Scientist: The target is a PadR family transcriptional regulator from Bacillales.

Target sequence: MEFVILGLLLLRDLTQYEIKSILERKVSPFYSASLGSIQAALKKLESGGHADRQEVVQGGRRKLVYAISDEGKRHFLDWMKADVPP

Starting nanobody, numbered sequentially along the chain: QVQLVESGGGLVQAGGSLRLSCAASGRTDSIDIMGWFRQAPGKERDIVAAILWDGTSTYYADSVKGRFTISRDNAKNTVYLQMNSLKPEDTAVYYCNALLFDGKYPSDLVSWGQGTQVTVSS

Backbone model:
């Protein structure tokens, strides 16, 4: 789940609800897109310094937007390159 | 497993254009993100552009924004990179890449093509 979310955050900043919406449009039964599993993965990414959480106030309502950090980009790209077999 | 085949590389003068294609086969219904990377001699492989499976989100490296366009034809399982206003610093081997969300192992999650050479002469 964590590298899937990192891949999405590379494309753009997202809320947990936007991440859920993107994953739900995919018919893969392997990635059940519960908010609980998404929240757990985002917490791990944030604590590892790979994603940053920002509070955005819009129309008096607060929402949490996640962005990939520079370390998160390197971590994701290193993970992708580690799977380059001969 | 997903197989990726790049095409469209070649030699072009600065200011010119090329269009790269990446045809996917195999478990193509499992592909979630496709992208283009490039590697210049003596440098690390670096991201150029990426696109979500439904085309709703794209990413471009700052060095190519406004010049390169990634697009996807889901009916053909093909991703394109339209490269305009090419510069000598764009010279590299360009690799197509696919990320699958439903793999259990890292080797099943990421697929790479063999690469296609792009050379931009001054």
């Amino acid at each position: 789940m964590e590298f899937v979310i990192l891949g999405l955050l590379l494309l753009r900043d997202l809320t947990q609800y936007e991440i859920k919406s993107i994953l739900e449009r995919k018919v893969s039964p392997f990635y059940s897109a519960s908010l609980g599993s998404i929240q757990a993965a985002l917490k791990k990414l944030e604590s590892g310094g790979h994603a940053d959480r920002q509070e955005v106030v819009q129309g008096g309502r607060r929402k949490l937007v996640y962005a990939i950090s520079d370390e998160g980009k390197r971590h994701f790209l290193d993970w992708m390159k580690a799977d380059v077999p001969p | 497993q997903v197989q990726l085949v790049e095409s469209g590389g070649g030699l072009v003068q600065a200011g010119g254009s090329l269009r790269l294609s990446c045809a996917a086969s195999g478990r193509t219904d499992s592909i979630d993100i496709m992208g283009w990377f490039r590697q210049a001699p003596g440098k690390e492989r670096d991201i150029v552009a990426a696109i979500l499976w439904d085309g709703t989100s794209t990413y471009y490296a700052d060095s190519v924004k406004g010049r390169f366009t990634i697009s996807r034809d889901n009916a053909k399982n093909t991703v394109y990179l339209q490269m305009n206003s090419l510069k000598p610093e764009d010279t590299a081997v360009y690799y197509c890449n696919a990320l699958l969300f439903d793999g259990k192992y890292p080797s099943d999650l990421v697929s790479w093509g063999q690469g296609t050479q792009v050379t931009v002469s001054s």

Every structure and binding outcome here is a computed prediction, not a measurement.

True or false: A50Y with G103P would cost the binder some of its binding.

Colleague: False; it is predicted to gain binding. In CDR2, alanine only grazes target L11, whereas tyrosine reaches the hydrophobic side chains of target L10 and F76. In CDR3, proline rests against target Y31, which glycine only brushes, and may stiffen the loop. Two backbone hydrogen bonds are lost elsewhere, but other packing appears. Either mutation could be responsible, and both carry forward as the running best.

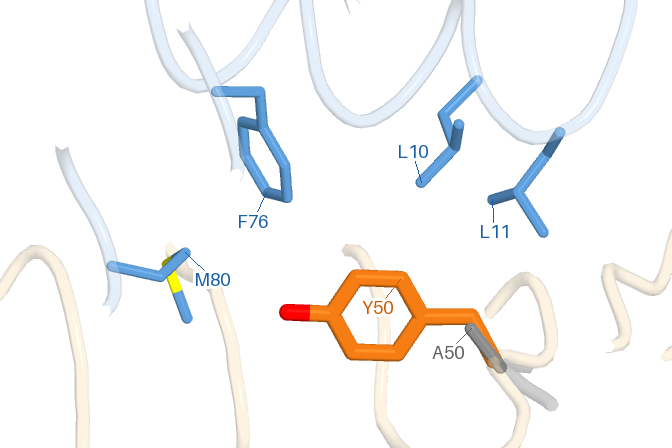
A50Y beside target L10, L11, F76 and M80, with the old side chain gray, the new one orange and target residues blue. In every panel, a dashed line is a polar contact in that particular model; the text follows the consensus of the predictions, so the two can differ.

Scientist: Does P103L with K104A disrupt the binder's association with the target?

Colleague: Yes, predicted association is severely disrupted. Before the change, binder P103 lies against target Y31, while binder K104 has no lasting contact. The mutant cannot be placed reliably, so its contacts are unknown. Losing proline's constraint on CDR3 is one possible cause.

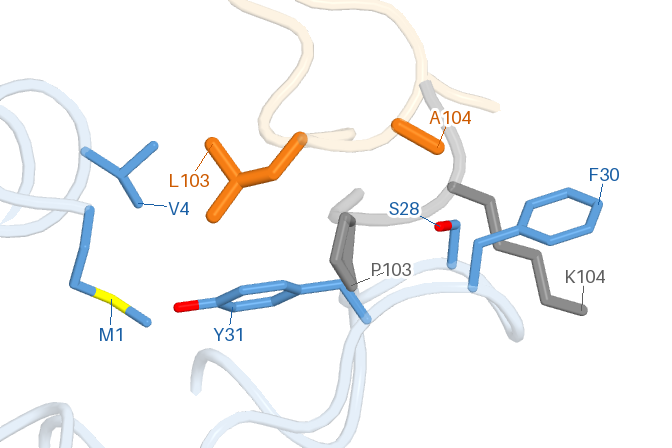
P103L and K104A with target M1, V4, F30 and Y31.

Scientist: Tell me what L52I with S57N does to affinity.

Colleague: It lowers predicted affinity sharply. In CDR2, leucine spans target L11 and I22, but isoleucine keeps only L11. Asparagine preserves serine's hydrogen bond to target R12 and adds packing there. Contacts with target G7, F76 and K81 also disappear, so isoleucine's branch near the backbone may be unsettling the wider fit.

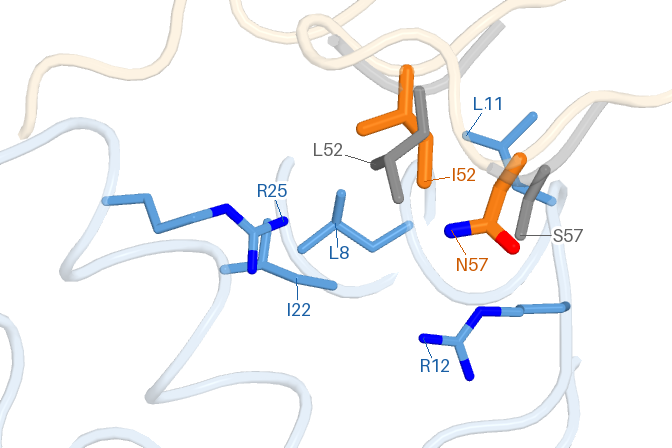
L52I and S57N with target L11, R12 and I22.

Scientist: Does L52I with P103E give the target a stronger partner than the running best?

Colleague: No, a much weaker one is predicted. Glutamate keeps proline's contact with target Y31, hydrogen bonds to it and reaches target M1, while isoleucine again loses target I22. The added contacts apparently cannot make up for losing leucine, proline or both.

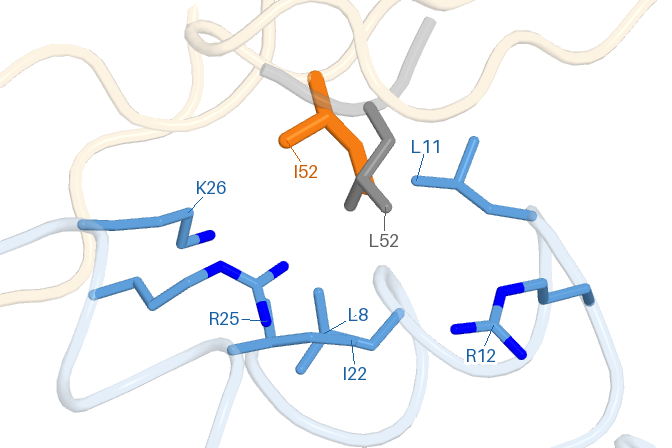
L52I among target L8, L11, I22 and R25.

Scientist: If T58N and P103F went into the binder, would the complex be more or less stable?

Colleague: Far less stable, by prediction. Binder T58 in CDR2 only skims target L11, and binder P103 sits against target Y31. No dependable arrangement emerges for the mutant, so there is no evidence that phenylalanine stacks on that tyrosine.

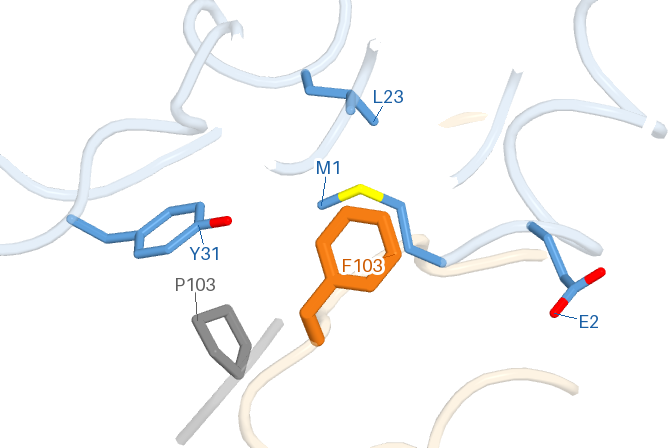
P103F laid onto the earlier design's pose, near target M1, L23 and Y31.

Scientist: True or false: I51W with K104M would cost the binder some binding.

Colleague: True, a large loss is predicted. Binder I51 makes only glancing contact with target L11, binder K104 has no steady partner, and the mutant's placement is uncertain. The contacts don't explain this, though bulky tryptophan might distort the base of CDR2.

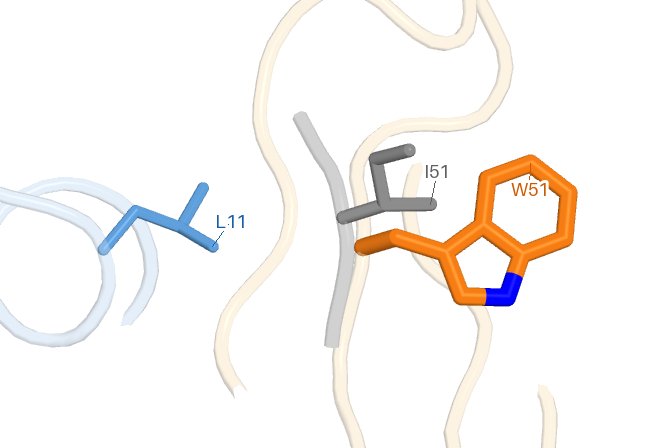
I51W near target L11.

Scientist: Does D54I with P103M disrupt association?

Colleague: Yes, modelled association suffers badly. Binder D54 in CDR2 forms a salt bridge with target R25, which uncharged isoleucine cannot do, and methionine replaces the proline against target Y31. Either could matter, but there is no trustworthy structure of the mutant complex to consult.

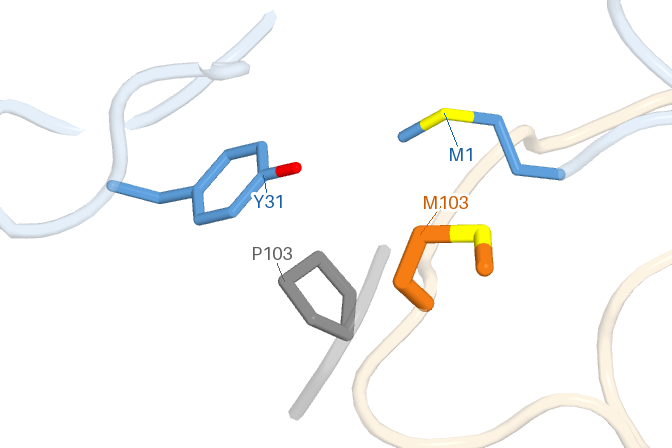
P103M laid onto the earlier design's pose, beside target M1 and Y31.

Scientist: What does S57Q with T58I do to affinity?

Colleague: It greatly lowers predicted affinity. Binder S57 hydrogen bonds to target R12, while binder T58 sits at the edge of target L11. Glutamine can also hydrogen bond but may be too long here. That is a guess, since the mutant finds no convincing position on the target.

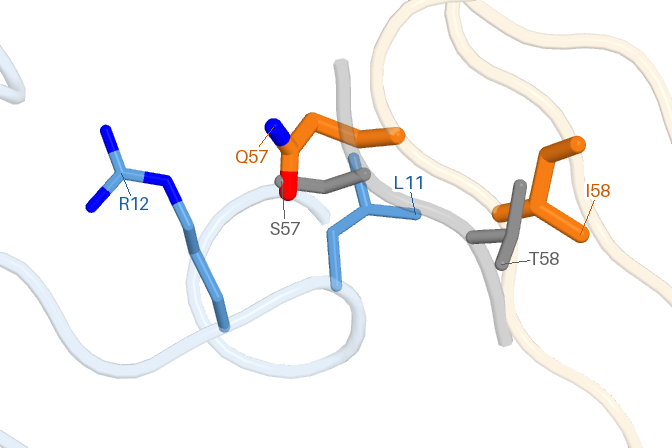
S57Q and T58I with target L11 and R12.

Scientist: Could you check whether Y50D with D102L makes a stronger partner than the running best?

Colleague: It makes a far weaker one in the prediction. Binder Y50 lies on target L10 and F76, and binder D102 in CDR3 hardly meets target K26. The new contacts are unresolved, but putting aspartate's charge against that hydrophobic patch is plausibly costly.

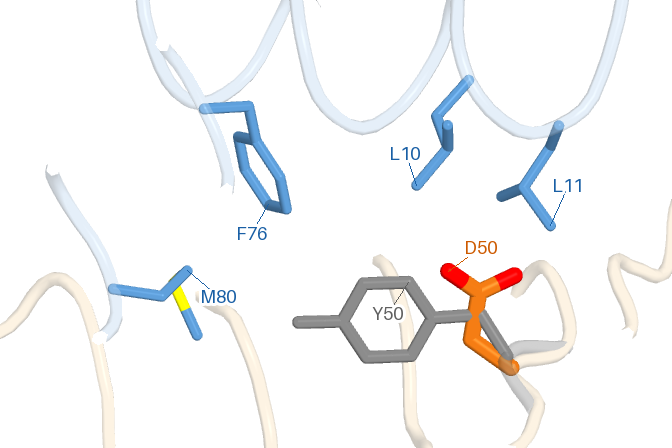
Y50D laid onto the earlier design's pose, near target L10, L11 and F76.

Scientist: With L52I and T56S, would the complex be more or less stable?

Colleague: Much less stable, as modelled. Isoleucine loses target I22, and serine drops the hydrogen bond that threonine makes to target R12. The binder shifts, and its I33 comes away from target G7 and L8. Every mutant containing L52I has fared very poorly, suggesting that leucine's shape matters, although the mutation never appears alone.

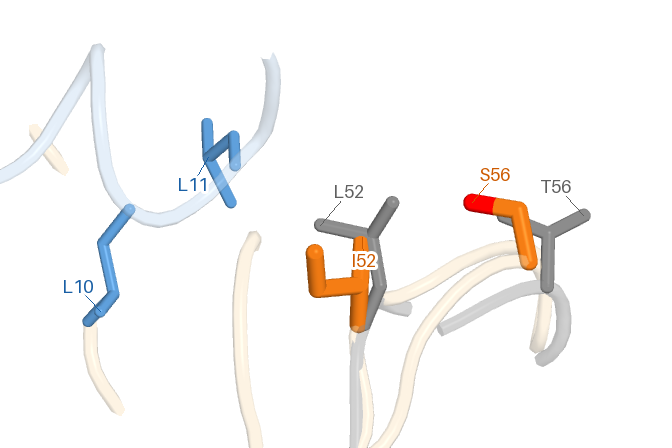
L52I and T56S near target L10 and L11, with the old binder laid onto the new pose.

Scientist: True or false: L100V with P103G would cost some binding.

Colleague: True, predicted binding falls. Binder L100 grazes target V4 and binder P103 rests on target Y31, whereas neither replacement holds a steady contact. Binder L99 also loses target V4. A smaller side chain and a flexible glycine may leave CDR3 less well seated.

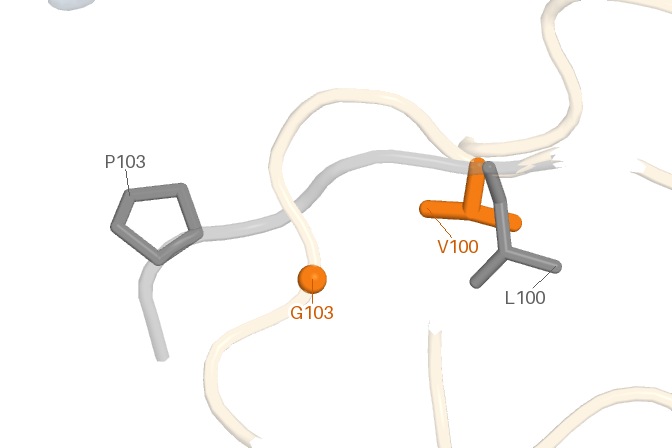
P103G and L100V, with the old binder laid onto the new pose and no target residue close enough to draw.

Scientist: Does D29Y with F101I disrupt association?

Colleague: No, predicted association is essentially unaffected. Either residue at CDR1 position 29 only brushes target K26. In CDR3, isoleucine keeps target V4 and picks up L23, but gives up phenylalanine's contacts with target M1 and Y31 and a backbone hydrogen bond to K26. This site seems to accept different hydrophobic shapes. Neither mutation is kept.

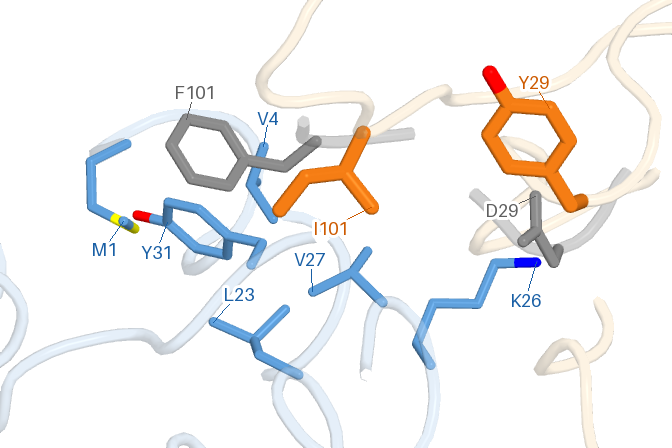
F101I and D29Y with target V4, L23, K26 and Y31.

Scientist: Tell me what S30L with D108E does to affinity.

Colleague: It raises predicted affinity. Binder D108 in CDR3 has no steady contact, but glutamate hydrogen bonds to the backbone of target M1, F3 and V4, and lies against them and W79. Its extra methylene probably lets the carboxylate reach the start of a helix, where free backbone NH groups welcome negative charge. CDR1 position 30 stays marginal to target K26, so glutamate is the likelier contributor, though it isn't isolated. Both mutations join the running best.

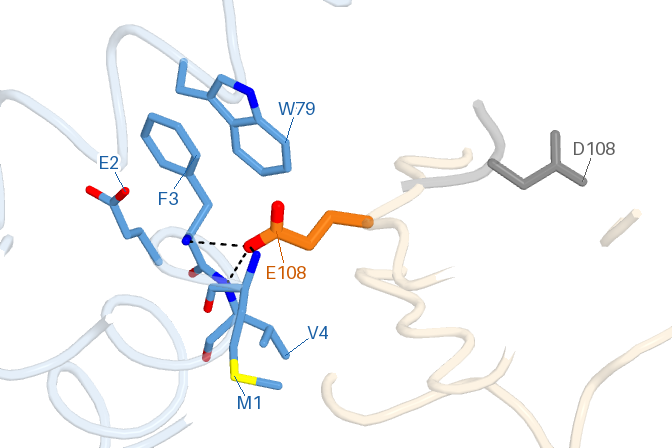
D108E with target M1, E2, F3, V4 and W79, with the old binder laid onto the new pose.

Scientist: Does D32L with Y50A give the target a stronger partner than that?

Colleague: Yes, a stronger one is predicted. In CDR1, aspartate touches target V4, whereas leucine settles against target L8 and K26, plausibly a better match for a largely nonpolar surface. Returning position 50 to alanine gives up target L10 and F76, so the tyrosine is dispensable in this setting. Binder F101 also gains target V27, and binder P103 regains target Y31. Both mutations carry forward.

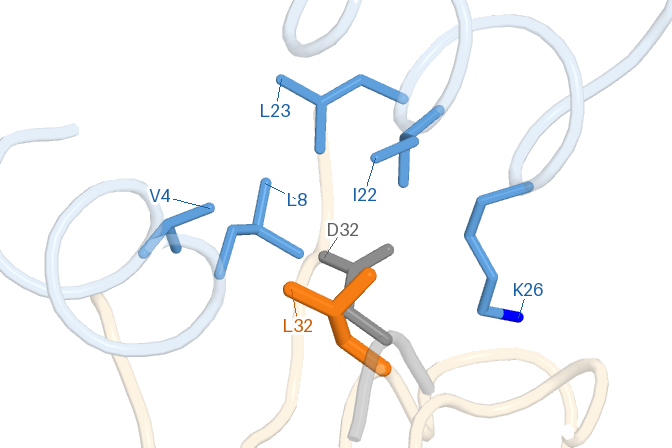
D32L among target V4, L8, L23 and K26.

Scientist: If D54N and V110I went in, would the complex be more or less stable?

Colleague: Less stable, by prediction. Asparagine resembles aspartate in shape but lacks its charge, and the salt bridge to target R25 disappears. At CDR3 position 110, isoleucine covers target W79 and M80 just as valine does, making the lost charge the likelier cause.

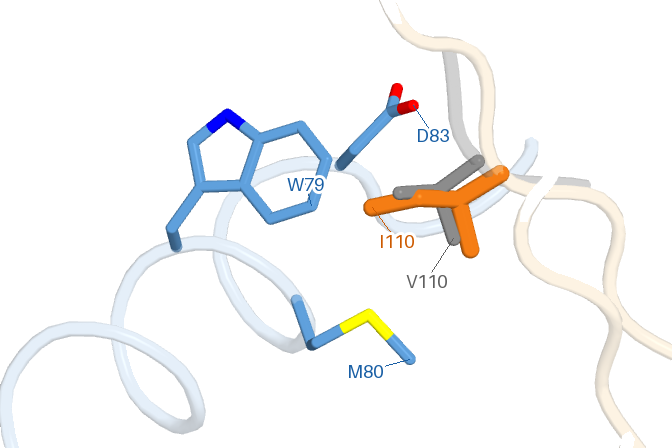
V110I with target W79, M80 and D83.

Scientist: True or false: D54L with Y59L would cost some binding.

Colleague: True, binding is predicted to drop. Leucine at 59 keeps tyrosine's contact with target L10. Leucine at 54 loses the salt bridge to target R25, and neighboring binder W53 comes off target R25 and K26. The bridge may help hold this part of CDR2 in place.

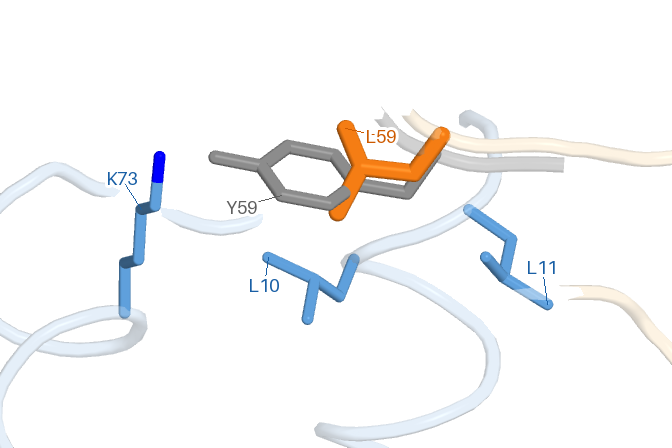
Y59L with target L10, L11 and K73.

Scientist: Does F101Y with E108D disrupt association?

Colleague: No, computed association is about the same. Tyrosine keeps phenylalanine's packing against target V4, L23 and V27 and adds a hydrogen bond to the backbone of target A33. The shorter aspartate loses glutamate's hold on the target's N-terminus and W79. The gain may offset the loss, or glutamate may matter less than its contacts suggest. The running best stays as it is.

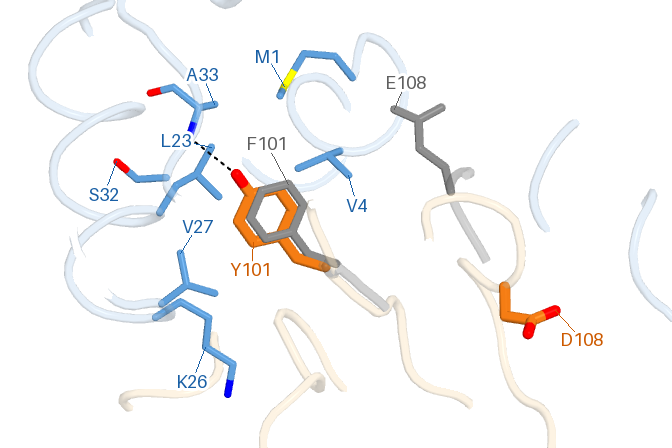
F101Y and E108D with target M1, V4, L23, V27 and A33.

Scientist: What does A50V with D54T do to affinity?

Colleague: It lowers predicted affinity steeply. Like alanine, valine only skims the target, here at L10 and L11. Threonine loses the salt bridge to target R25, and binder L52 slips off target I22. Losing both CDR2 contacts may explain the size of the drop.

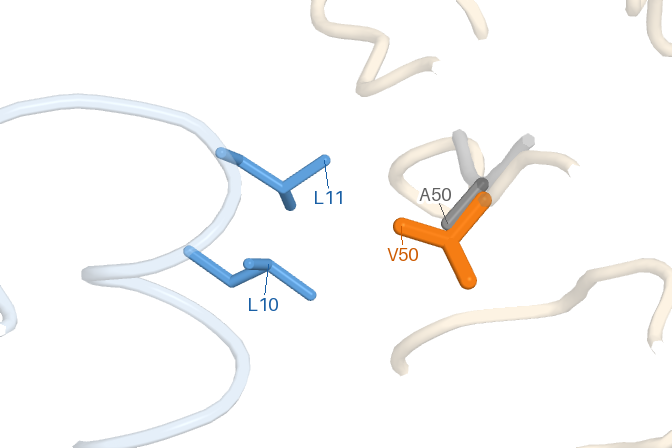
A50V beside target L10 and L11.

Scientist: Which design is best overall?

Colleague: The one carrying S30L, D32L, G103P and D108E, with position 50 back at alanine. It is predicted to bind far better than the starting nanobody, and its interface is modelled with confidence.

Final sequence: QVQLVESGGGLVQAGGSLRLSCAASGRTDLILIMGWFRQAPGKERDIVAAILWDGTSTYYADSVKGRFTISRDNAKNTVYLQMNSLKPEDTAVYYCNALLFDPKYPSELVSWGQGTQVTVSS

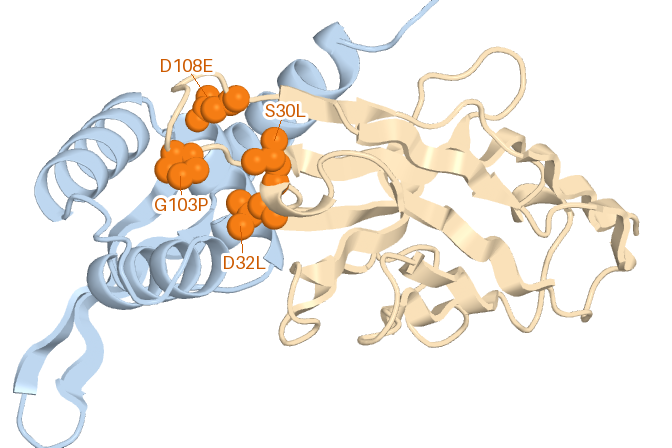
The whole final complex, with the target pale blue, the binder pale orange and side chains that differ from the start as orange spheres.

Scientist: So what does this target want from a binder?

Colleague: The predictions favor broad hydrophobic coverage of its helices. Binder L32, I33 and L52 cover the patch around target L8, L11 and I22, while binder F101 meets target V4, L23 and V27. Binder L99 and V110, with framework F37, I47 and W112, cover the stretch from target F76 to V84.

They also favor well-placed polar partners: aspartate at binder 54 for target R25, serine at 57 for target R12, and glutamate at 44 for target K81. Glutamate at 108 reaches the target's N-terminal backbone, though aspartate is tolerated alongside F101Y. Proline is preferred at 103, and position 101 appears to accept other hydrophobic or aromatic side chains.

The predictions argue against isoleucine at binder 52, removing the charge at 54, replacing the proline at 103 and, more tentatively, putting aspartate at 50. Because the mutations come in pairs, each preference is an inference, best supported at 52, 54 and 103, where losses recur with different accompanying mutations.